Short subunit dehydrogenase and a 72-residue minibinder: questions and answers

The target is a bacterial short subunit dehydrogenase.

Target sequence: MLINNAGVMIPPLSRTADGFELQFGTNHLGHFALTNLLLPRVRDRVVTVSSTGHRVGSIDFDDLNWERKPYRAMPAYAQSKLANLLFTSELQRRLTGVGSPVIATAAHPGMAATNLLRSSGRRGLLHRAQEAVACLFAQSDDDGALPTLYAAVADLPGDSYAGPGGFMQGRGAPELVDRASNARDAEVARRLWRVSEELTGVAFPTALSRSA

Starting binder sequence: SNFHSYEDEREAMRVIELFFTAKDYLERQYKRLSEKFRKGKISAKEFKELKRLKKLRPVFAQISKEIKEEYG

Predicted structure:
Amino acid sequence: MLINNAGVMIPPLSRTADGFELQFGTNHLGHFALTNLLLPRVRDRVVTVSSTGHRVGSIDFDDLNWERKPYRAMPAYAQSKLANLLFTSELQRRLTGVGSPVIATAAHPGMAATNLLRSSGRRGLLHRAQEAVACLFAQSDDDGALPTLYAAVADLPGDSYAGPGGFMQGRGAPELVDRASNARDAEVARRLWRVSEELTGVAFPTALSRSA
Amino acid sequence: SNFHSYEDEREAMRVIELFFTAKDYLERQYKRLSEKFRKGKISAKEFKELKRLKKLRPVFAQISKEIKEEYG
């Protein structure tokens, strides 16, 4: 089993040793390269950690690495998290295509109900978002936080995306969750895969298709 | 939107993640309880919860739209 859980969130503009923007390079390209290099040794599944922040993301194929446009850390983060889901979908398609028993799944962590979003002085739209969440959970039991483990061990279809069954706190049964429509675009997923092969110099392993 | 520091941006993204995680939970519970109601298997307590969730759905939908417009 392989778990792609390394990542960075909202740093100042930085680049990897290979010149990639740090969030795209670390959260996506690093996992892409490592997964493809290790895939012949994986027996059961690859789990990739993403985020519900992918819902505000898009893939800018004209400037994936923020070389021409001014860096904006939040869009760069959201792009990398959307890439995690697109990667999972295309990986599953390729595994199925070569008859591999390995499945690709994604997960996102739950969140603590009591502390992550208690920004005093926050106003406007994000304050309204926090208040709406508070209203929803005023009377709810919250069994958050095993979705990575569920995606790793449960008997799930390939290309499943798991989240907490409850909202918060690392407890309770995880559930399969929907993803945004931008994460379900197979043509974008295939294009991102090809570009990722070009950028990393690492391809889907031929050993899976030749070993008989 | 404009941020004065990367700490402010990280906090804003955590709010966005919290919100969409909560919205996904709301929609799953609404779907589950709506199915129970349709099948005549809903308890009085569950029906009260279904009505509460039904009132919250348009609030979450509007905020979701605004977040996608501003941060998407």

All the structures and binding effects described here are computed; none has been measured.

Problem: Is predicted binding to the target preserved in the Glu17→Asp candidate? Glu17 is in the binder's helix 1.

Solution: No, it's predicted to be reduced, so the starting design remains the running best. Glu17's side chain hydrogen-bonds to the target's Ser51 and Tyr77, and its backbone to Thr52. Asp17 keeps the Ser51 and Thr52 bonds and adds one to the backbone of Gly53, but loses Tyr77. Both residues are acidic, so the likely difference is length: the shorter side chain gives up the tyrosine.

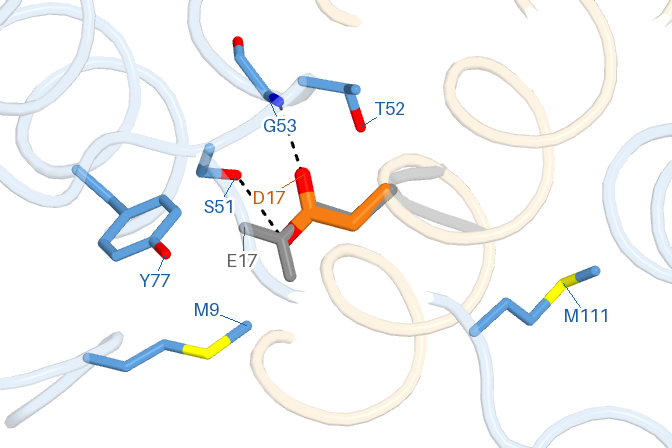
Glu17→Asp in close-up, with the old side chain gray, the new one orange and target residues including Ser51, Thr52, Gly53 and Tyr77 in blue. Only one of the repeated predictions is pictured each time, with dashes for its possible hydrogen bonds; only those that persist from model to model count as bonds in the text.

Problem: Does the double mutation Glu9→Ala with Phe20→Tyr do anything to predicted binding at all? Both positions are in helix 1.

Solution: Yes, it is predicted to weaken it, and neither mutation is kept. Glu9 lies against the target's Ile10 and Met74 and hydrogen-bonds to the backbone of Met74; Ala9 keeps only the Met74 contact. Residue 20 touches Arg55 and Val56 both before and after. The lost contacts are all at position 9, but with two mutations made together the blame can't be assigned to either.

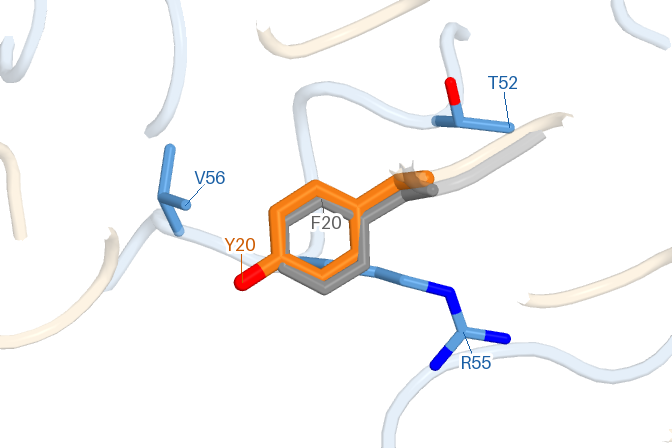
Phe20→Tyr in close-up, with the target's Thr52, Arg55 and Val56.

Problem: Does the Ala12→Met candidate lose predicted affinity for the target? Position 12 is in helix 1.

Solution: No, predicted affinity is about the same, and the running best stays unchanged. Ala12 rests on the target's Met74. The longer Met12 keeps that contact and also reaches Leu126. Greasy against greasy is a compatible match, yet the extra contact brings no clear predicted benefit, and the contacts don't say why.

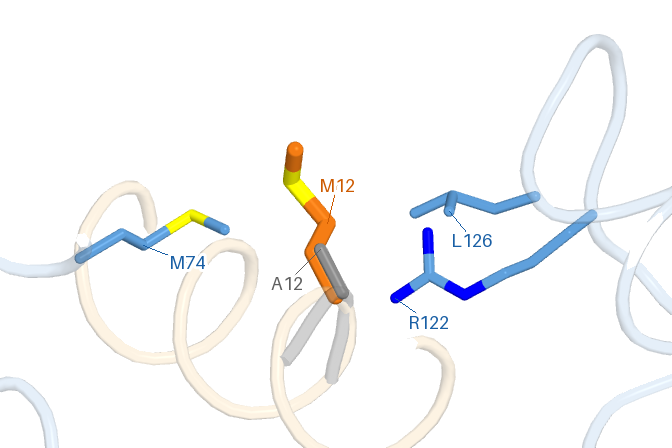
Ala12→Met in close-up, with the target's Met74, Arg122 and Leu126.

Problem: Should Glu66→Arg with Tyr71→Arg be considered a predicted gain-of-binding variant? Both positions are in helix 2.

Solution: No, it is predicted to lose binding by a wide margin, and the running best stands. Glu66 touches the target's Leu125 and forms a salt bridge with Arg128, while Tyr71 covers Met74 and Leu126. The model can't place either new arginine with confidence, so there are no new contacts to read. A plausible reason is charge: Arg66 would bring a positive charge to the target's positive Arg128. How much each mutation contributes is unknown.

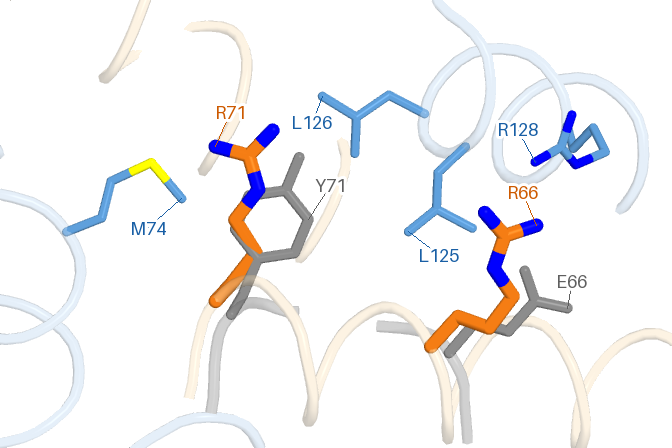
Tyr71→Arg and Glu66→Arg in close-up, with the target's Met74, Leu125, Leu126 and Arg128.

Problem: Is predicted binding preserved in the Tyr25→Met candidate? Position 25 is in helix 1.

Solution: Yes, it's essentially preserved in the prediction, and Tyr25 stays in the running best. Tyr25 packs against the target's Phe137 and Gly166. Met25 keeps Phe137 and trades Gly166 for Tyr161. Both side chains are large and can make hydrophobic contact, which probably explains why the swap costs so little.

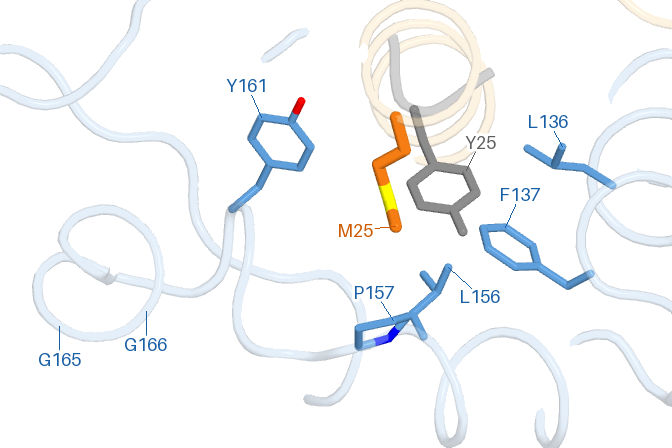
Tyr25→Met in close-up, with target residues including Phe137, Tyr161 and Gly166.

Problem: Does Glu9→Gln do anything to predicted binding at all? This is the helix 1 position seen earlier with alanine.

Solution: Yes, it is predicted to strengthen it, and Gln9 is carried forward in a new running best. The contacts alone would suggest otherwise: Glu9 touches Ile10 and Met74 and hydrogen-bonds to Met74's backbone, whereas Gln9 keeps only the Met74 packing. One possible reason is that glutamine is nearly the same size but uncharged, so no negative charge has to sit beside a greasy methionine.

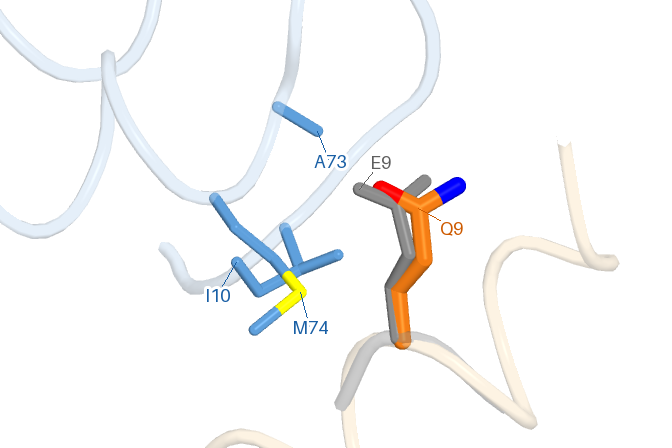
Glu9→Gln in close-up, with the target's Ile10, Ala73 and Met74.

Problem: Does the Phe20→Tyr candidate lose predicted affinity for the target? Here the mutation is made alone, on the design carrying Gln9.

Solution: Yes, some affinity is predicted to be lost, and Phe20 stays. Phenylalanine and tyrosine both pack on the target's Arg55 and Val56, so the contacts show no difference. Tyrosine adds a polar hydroxyl with no new partner in the model, which may be the cost. Tested alone, the mutation is unfavorable here, which suggests it contributed to the earlier double mutant's loss.

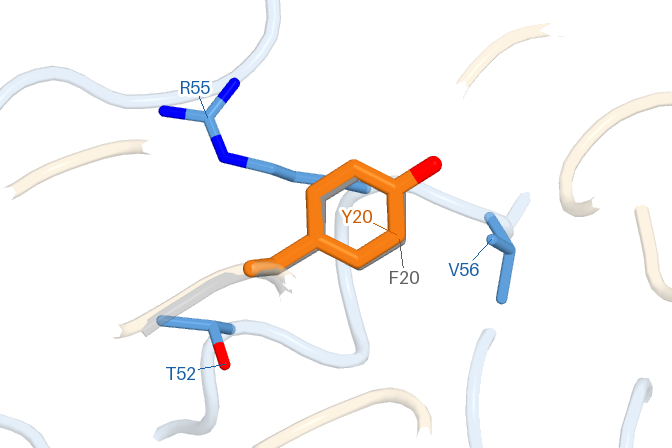
Phe20→Tyr on the Gln9 design in close-up, with the target's Thr52, Arg55 and Val56.

Problem: Should Glu70→Ala be considered a predicted gain-of-binding variant? Position 70 is near the end of helix 2.

Solution: No, it is predicted to lose binding, so Glu70 is retained. Glu70 packs against the target's Leu125, and the much smaller Ala70 has only a marginal contact with it. The simplest inference is size: alanine leaves the leucine less well covered.

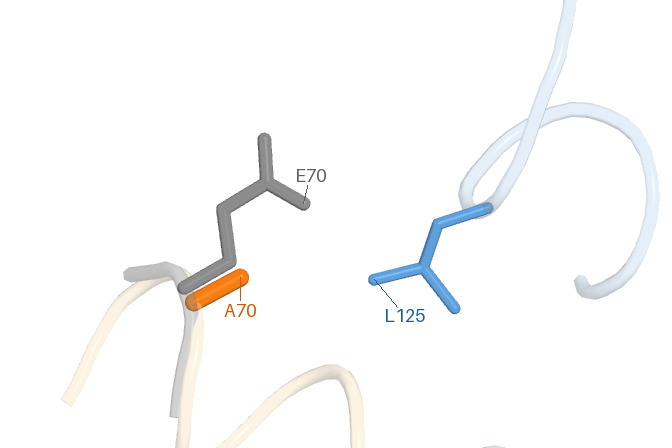
Glu70→Ala in close-up, with the target's Leu125.

Problem: Is predicted binding preserved in the candidate with Ala22→Ser and Leu53→Ala? Position 22 is in helix 1 and position 53 in helix 2.

Solution: No, it's predicted to be greatly reduced, and both mutations are dropped. Ala22 packs on the target's Val133 and Phe137, while Leu53 has only a slight contact with Leu136. Neither replacement is placed confidently by the model. Serine's polar hydroxyl may suit the greasy surface at position 22 poorly, but the pair doesn't show which mutation does the harm.

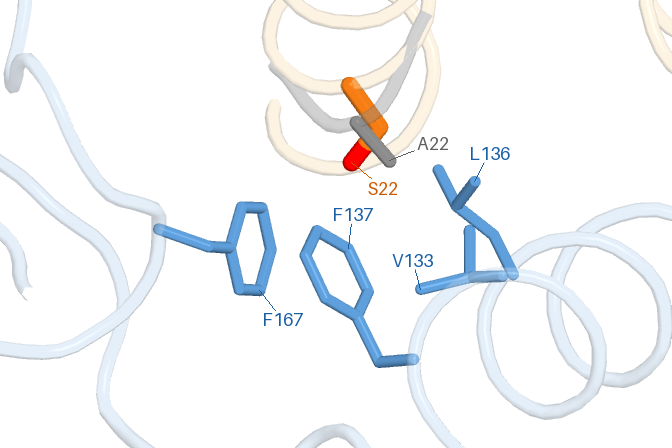
Ala22→Ser laid onto the earlier design's pose, with the target's Val133, Leu136, Phe137 and Phe167.

Problem: Does the double mutation Asp24→Thr with Glu66→Gln do anything to predicted binding at all? The first is in helix 1, the second in helix 2.

Solution: Yes, it is predicted to weaken it severely, and the running best keeps both acids. Asp24 forms a salt bridge with the target's Arg55; Thr24 packs on Val177 instead. Glu66 forms a salt bridge with Arg128; Gln66 keeps the Leu125 packing and a hydrogen bond to Arg128. Together the mutations remove two negative charges that face arginines, a likely reason for the drop, though their shares can't be separated.

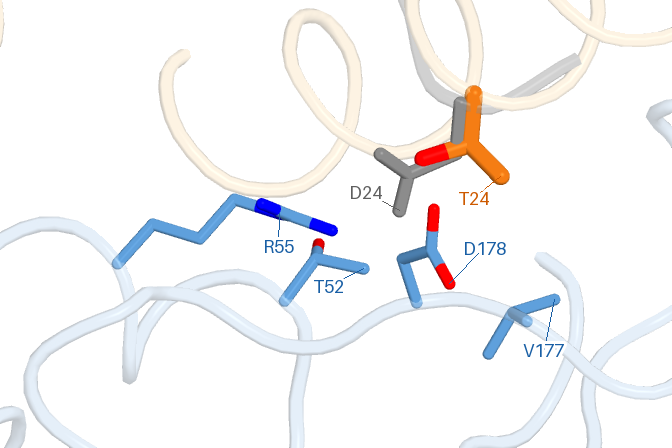
Asp24→Thr in close-up, with the target's Thr52, Arg55, Val177 and Asp178.

Problem: Does the candidate with Leu18→Tyr and Arg52→Ser lose predicted affinity for the target? Position 18 is in helix 1 and position 52 in helix 2.

Solution: No, it is predicted to gain affinity, and both mutations enter the running best. Leu18 packs on the target's Met111, Leu116 and Val133. Tyr18 keeps all three, adds Ala113, Phe137 and Leu146, and hydrogen-bonds to the backbone of Gly144. Arg52 gives up hydrogen bonds to the backbones of Cys135 and Leu136, and Ser52 keeps only the packing on Gln139. The new contacts are all at Tyr18, which makes it the likelier source of the gain, but the pair was never split.

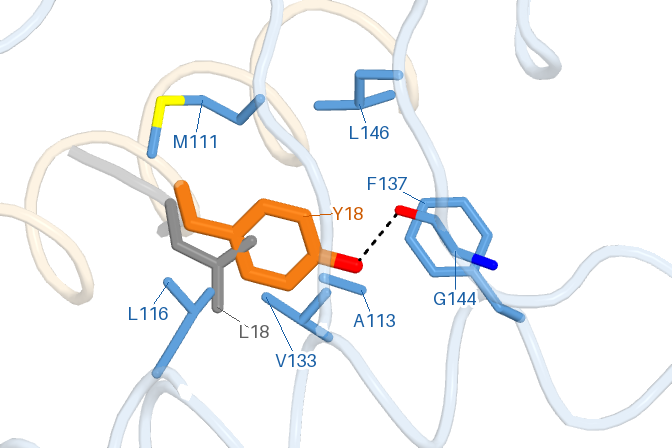
Leu18→Tyr in close-up, with target residues including Met111, Leu116, Val133, Gly144 and Leu146.

Problem: Should Ile16→Tyr be considered a predicted gain-of-binding variant? Position 16 is in helix 1.

Solution: No, it is predicted to lose binding by a large margin, and Ile16 stays. Ile16 packs on the target's Leu126. Tyr16 touches more: Met74, Leu125, Leu126 and Ala129. Meanwhile, the binder's Ala12 loses Met74, Glu70 loses Leu125 and Tyr71 loses Leu126. The bulkier ring probably displaces its neighbors, so its own contacts come at their expense.

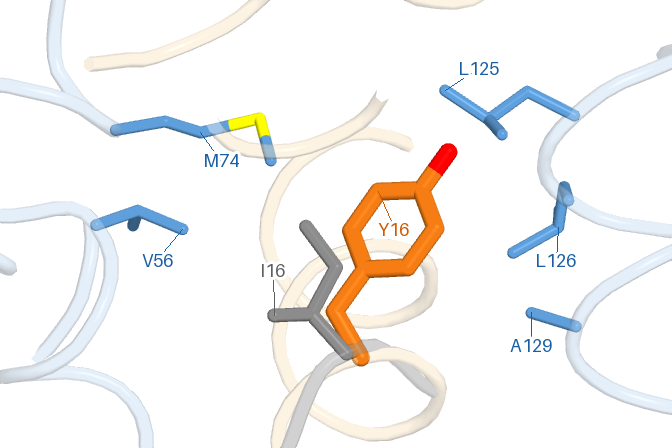
Ile16→Tyr in close-up, with the target's Val56, Met74, Leu125, Leu126 and Ala129.

Problem: Is predicted binding preserved in the Leu53→Trp candidate? Position 53 is in helix 2.

Solution: Yes, it's essentially preserved in the prediction, and Leu53 remains. Leu53 has only a slight contact with the target's Leu136, whereas Trp53 packs on Leu136, Gln139 and Ser140. At the same time, the binder's Tyr18 gains Asn115 but loses Ala113 and Val133. The gains and losses may roughly cancel.

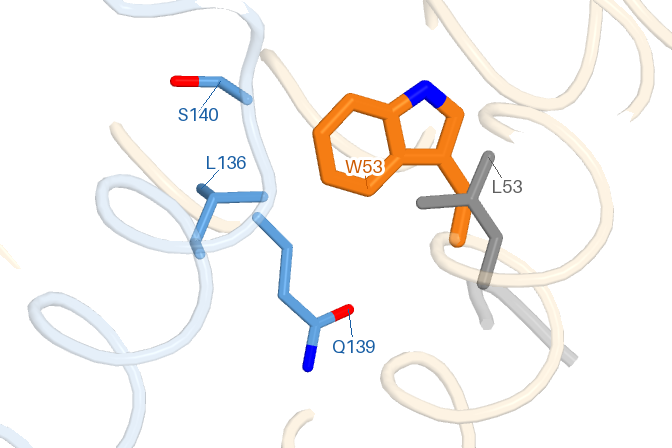
Leu53→Trp in close-up, with the target's Leu136, Gln139 and Ser140.

Problem: Does Val59→Ala do anything to predicted binding at all? Position 59 is in helix 2.

Solution: Not really; it is predicted to be neutral, and Val59 is kept. Val59 only grazes the target's Ala132, and Ala59 has no steady contact with the target. With so little contact to begin with, trimming the side chain probably has little to take away.

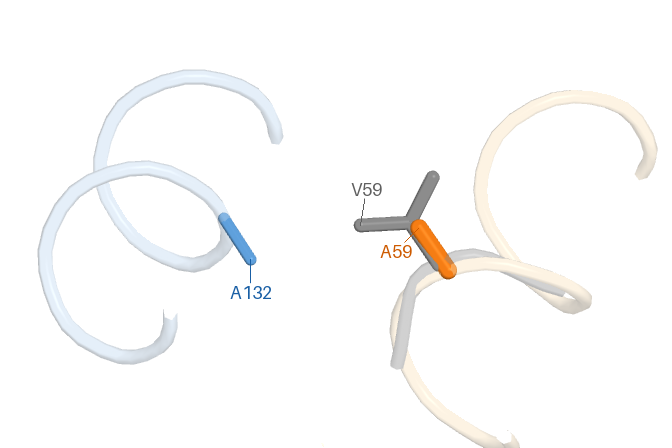
Val59→Ala in close-up, with the target's Ala132.

Problem: Does the candidate with Arg14→Val and Phe20→Gln lose predicted affinity for the target? Both positions are in helix 1.

Solution: Yes, much affinity is predicted to be lost, and neither mutation is adopted. Arg14 packs on the target's Met9, and Val14 moves to Met111. Phe20 packs on Arg55 and Val56, and Gln20 keeps only Arg55. Replacing an aromatic ring with a polar side chain is a plausible cause, in line with the milder loss from tyrosine at position 20, but Arg14→Val may contribute too.

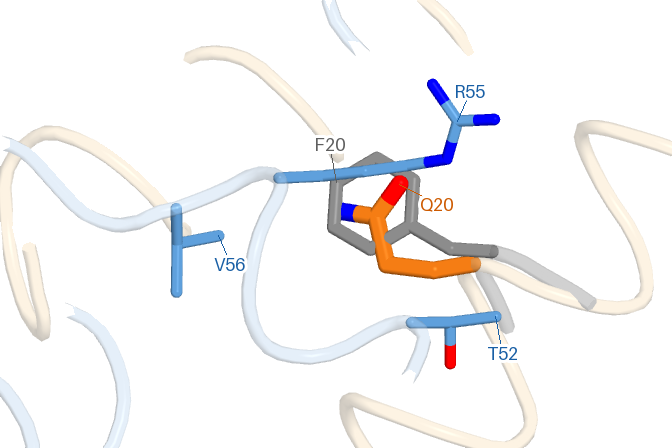
Phe20→Gln in close-up, with the target's Thr52, Arg55 and Val56.

Problem: Should Ala12→Pro with Glu70→Asp be considered a predicted gain-of-binding variant? Position 12 is in helix 1 and position 70 in helix 2.

Solution: No, it is predicted to lose binding heavily, and the running best is unchanged. The local contacts don't explain this: Pro12 keeps the target's Met74 and adds Leu126, and Asp70 still packs on Leu125. Proline tends to disrupt helices, so strain in helix 1 is a reasonable suspicion, but the two mutations aren't separated.

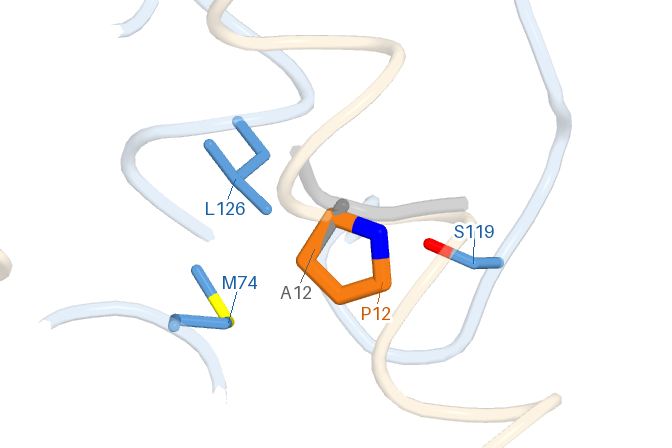
Ala12→Pro in close-up, with the target's Met74, Ser119 and Leu126.

Problem: Is predicted binding preserved in the candidate with Arg10→Met and Phe60→Asp? Position 10 is in helix 1 and position 60 in helix 2.

Solution: No, it's predicted to be greatly reduced, and both original residues stay. Arg10 packs on the target's Ile10 and hydrogen-bonds to its backbone; Met10 packs on Met9 and Ile10 without that bond. Phe60 covers Ala132, Val133 and Leu136, while Asp60 has only a faint contact with Ala132. A charged side chain in place of a large ring on a greasy patch is a likely problem, though the pair leaves the shares open.

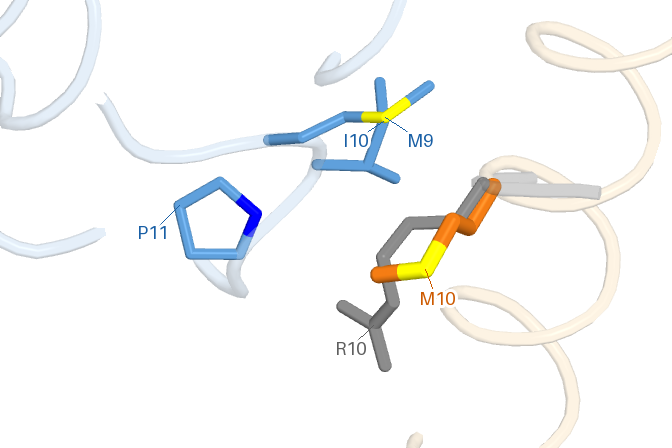
Arg10→Met in close-up, with the target's Met9, Ile10 and Pro11.

Problem: Does Arg28→Tyr do anything to predicted binding at all? Position 28 is in helix 1.

Solution: Yes, it is predicted to strengthen it, and Tyr28 joins the running best. Arg28 makes a salt bridge with the target's Glu175. Tyr28 gives that up, packs on Gly165 and Glu175, and hydrogen-bonds to Arg171. Elsewhere, Phe20's backbone gains a hydrogen bond to Arg55, and Tyr25 exchanges Phe167 for Leu146. Tyrosine can both pack and hydrogen-bond, which may more than repay the lost charge pair.

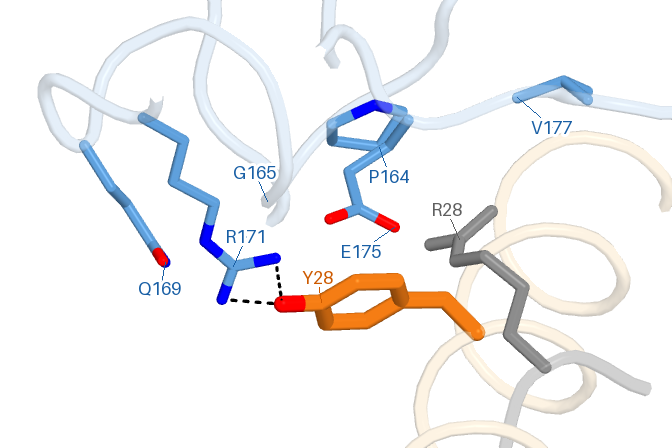
Arg28→Tyr in close-up, with target residues including Gly165, Arg171 and Glu175.

This last running best is the overall best. It carries Gln9, Tyr18, Tyr28 and Ser52, and is predicted to bind far better than the starting design.

Final binder sequence: SNFHSYEDQREAMRVIEYFFTAKDYLEYQYKRLSEKFRKGKISAKEFKELKSLKKLRPVFAQISKEIKEEYG

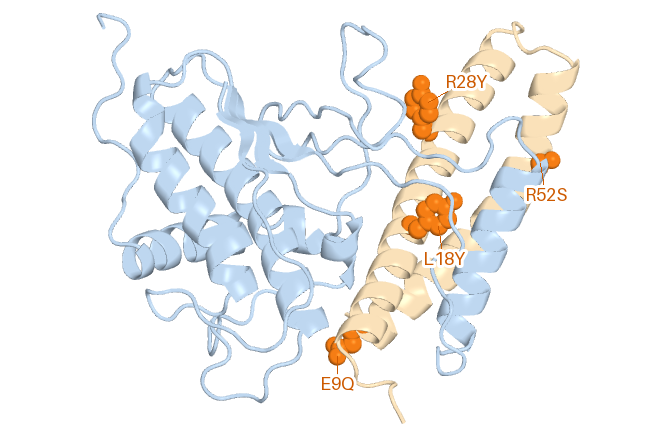
The whole final complex, with the target pale blue, the binder pale orange and the side chains that differ from the start shown as orange spheres.

What does this target want from a binder? The predictions favor two helices that lay hydrophobic and aromatic side chains over its greasy surface, with a few polar groups at set places. In helix 1, position 18 appears to suit a tyrosine that packs around Met111, Leu116 and Val133 and bonds to Gly144's backbone, although that gain came together with Ser52. Position 28 favors tyrosine over arginine, and position 9 favors neutral glutamine over glutamate. Position 20 favors phenylalanine over tyrosine, and position 16 favors isoleucine over a bulkier ring. Position 17 favors glutamate, long enough to keep Tyr77. Position 25 accepts tyrosine or methionine.

In helix 2, Glu70 is favored over alanine for covering Leu125, while positions 53 and 59 tolerate change. Acids at 24 and 66, facing Arg55 and Arg128, and a large ring at 60 look worth keeping, but the evidence comes from paired mutations. The same doubt applies to avoiding serine at 22 and proline at 12. More generally, the predictions advise against counting contacts alone: Tyr16 gains several and fares far worse, while Gln9 loses some and fares better.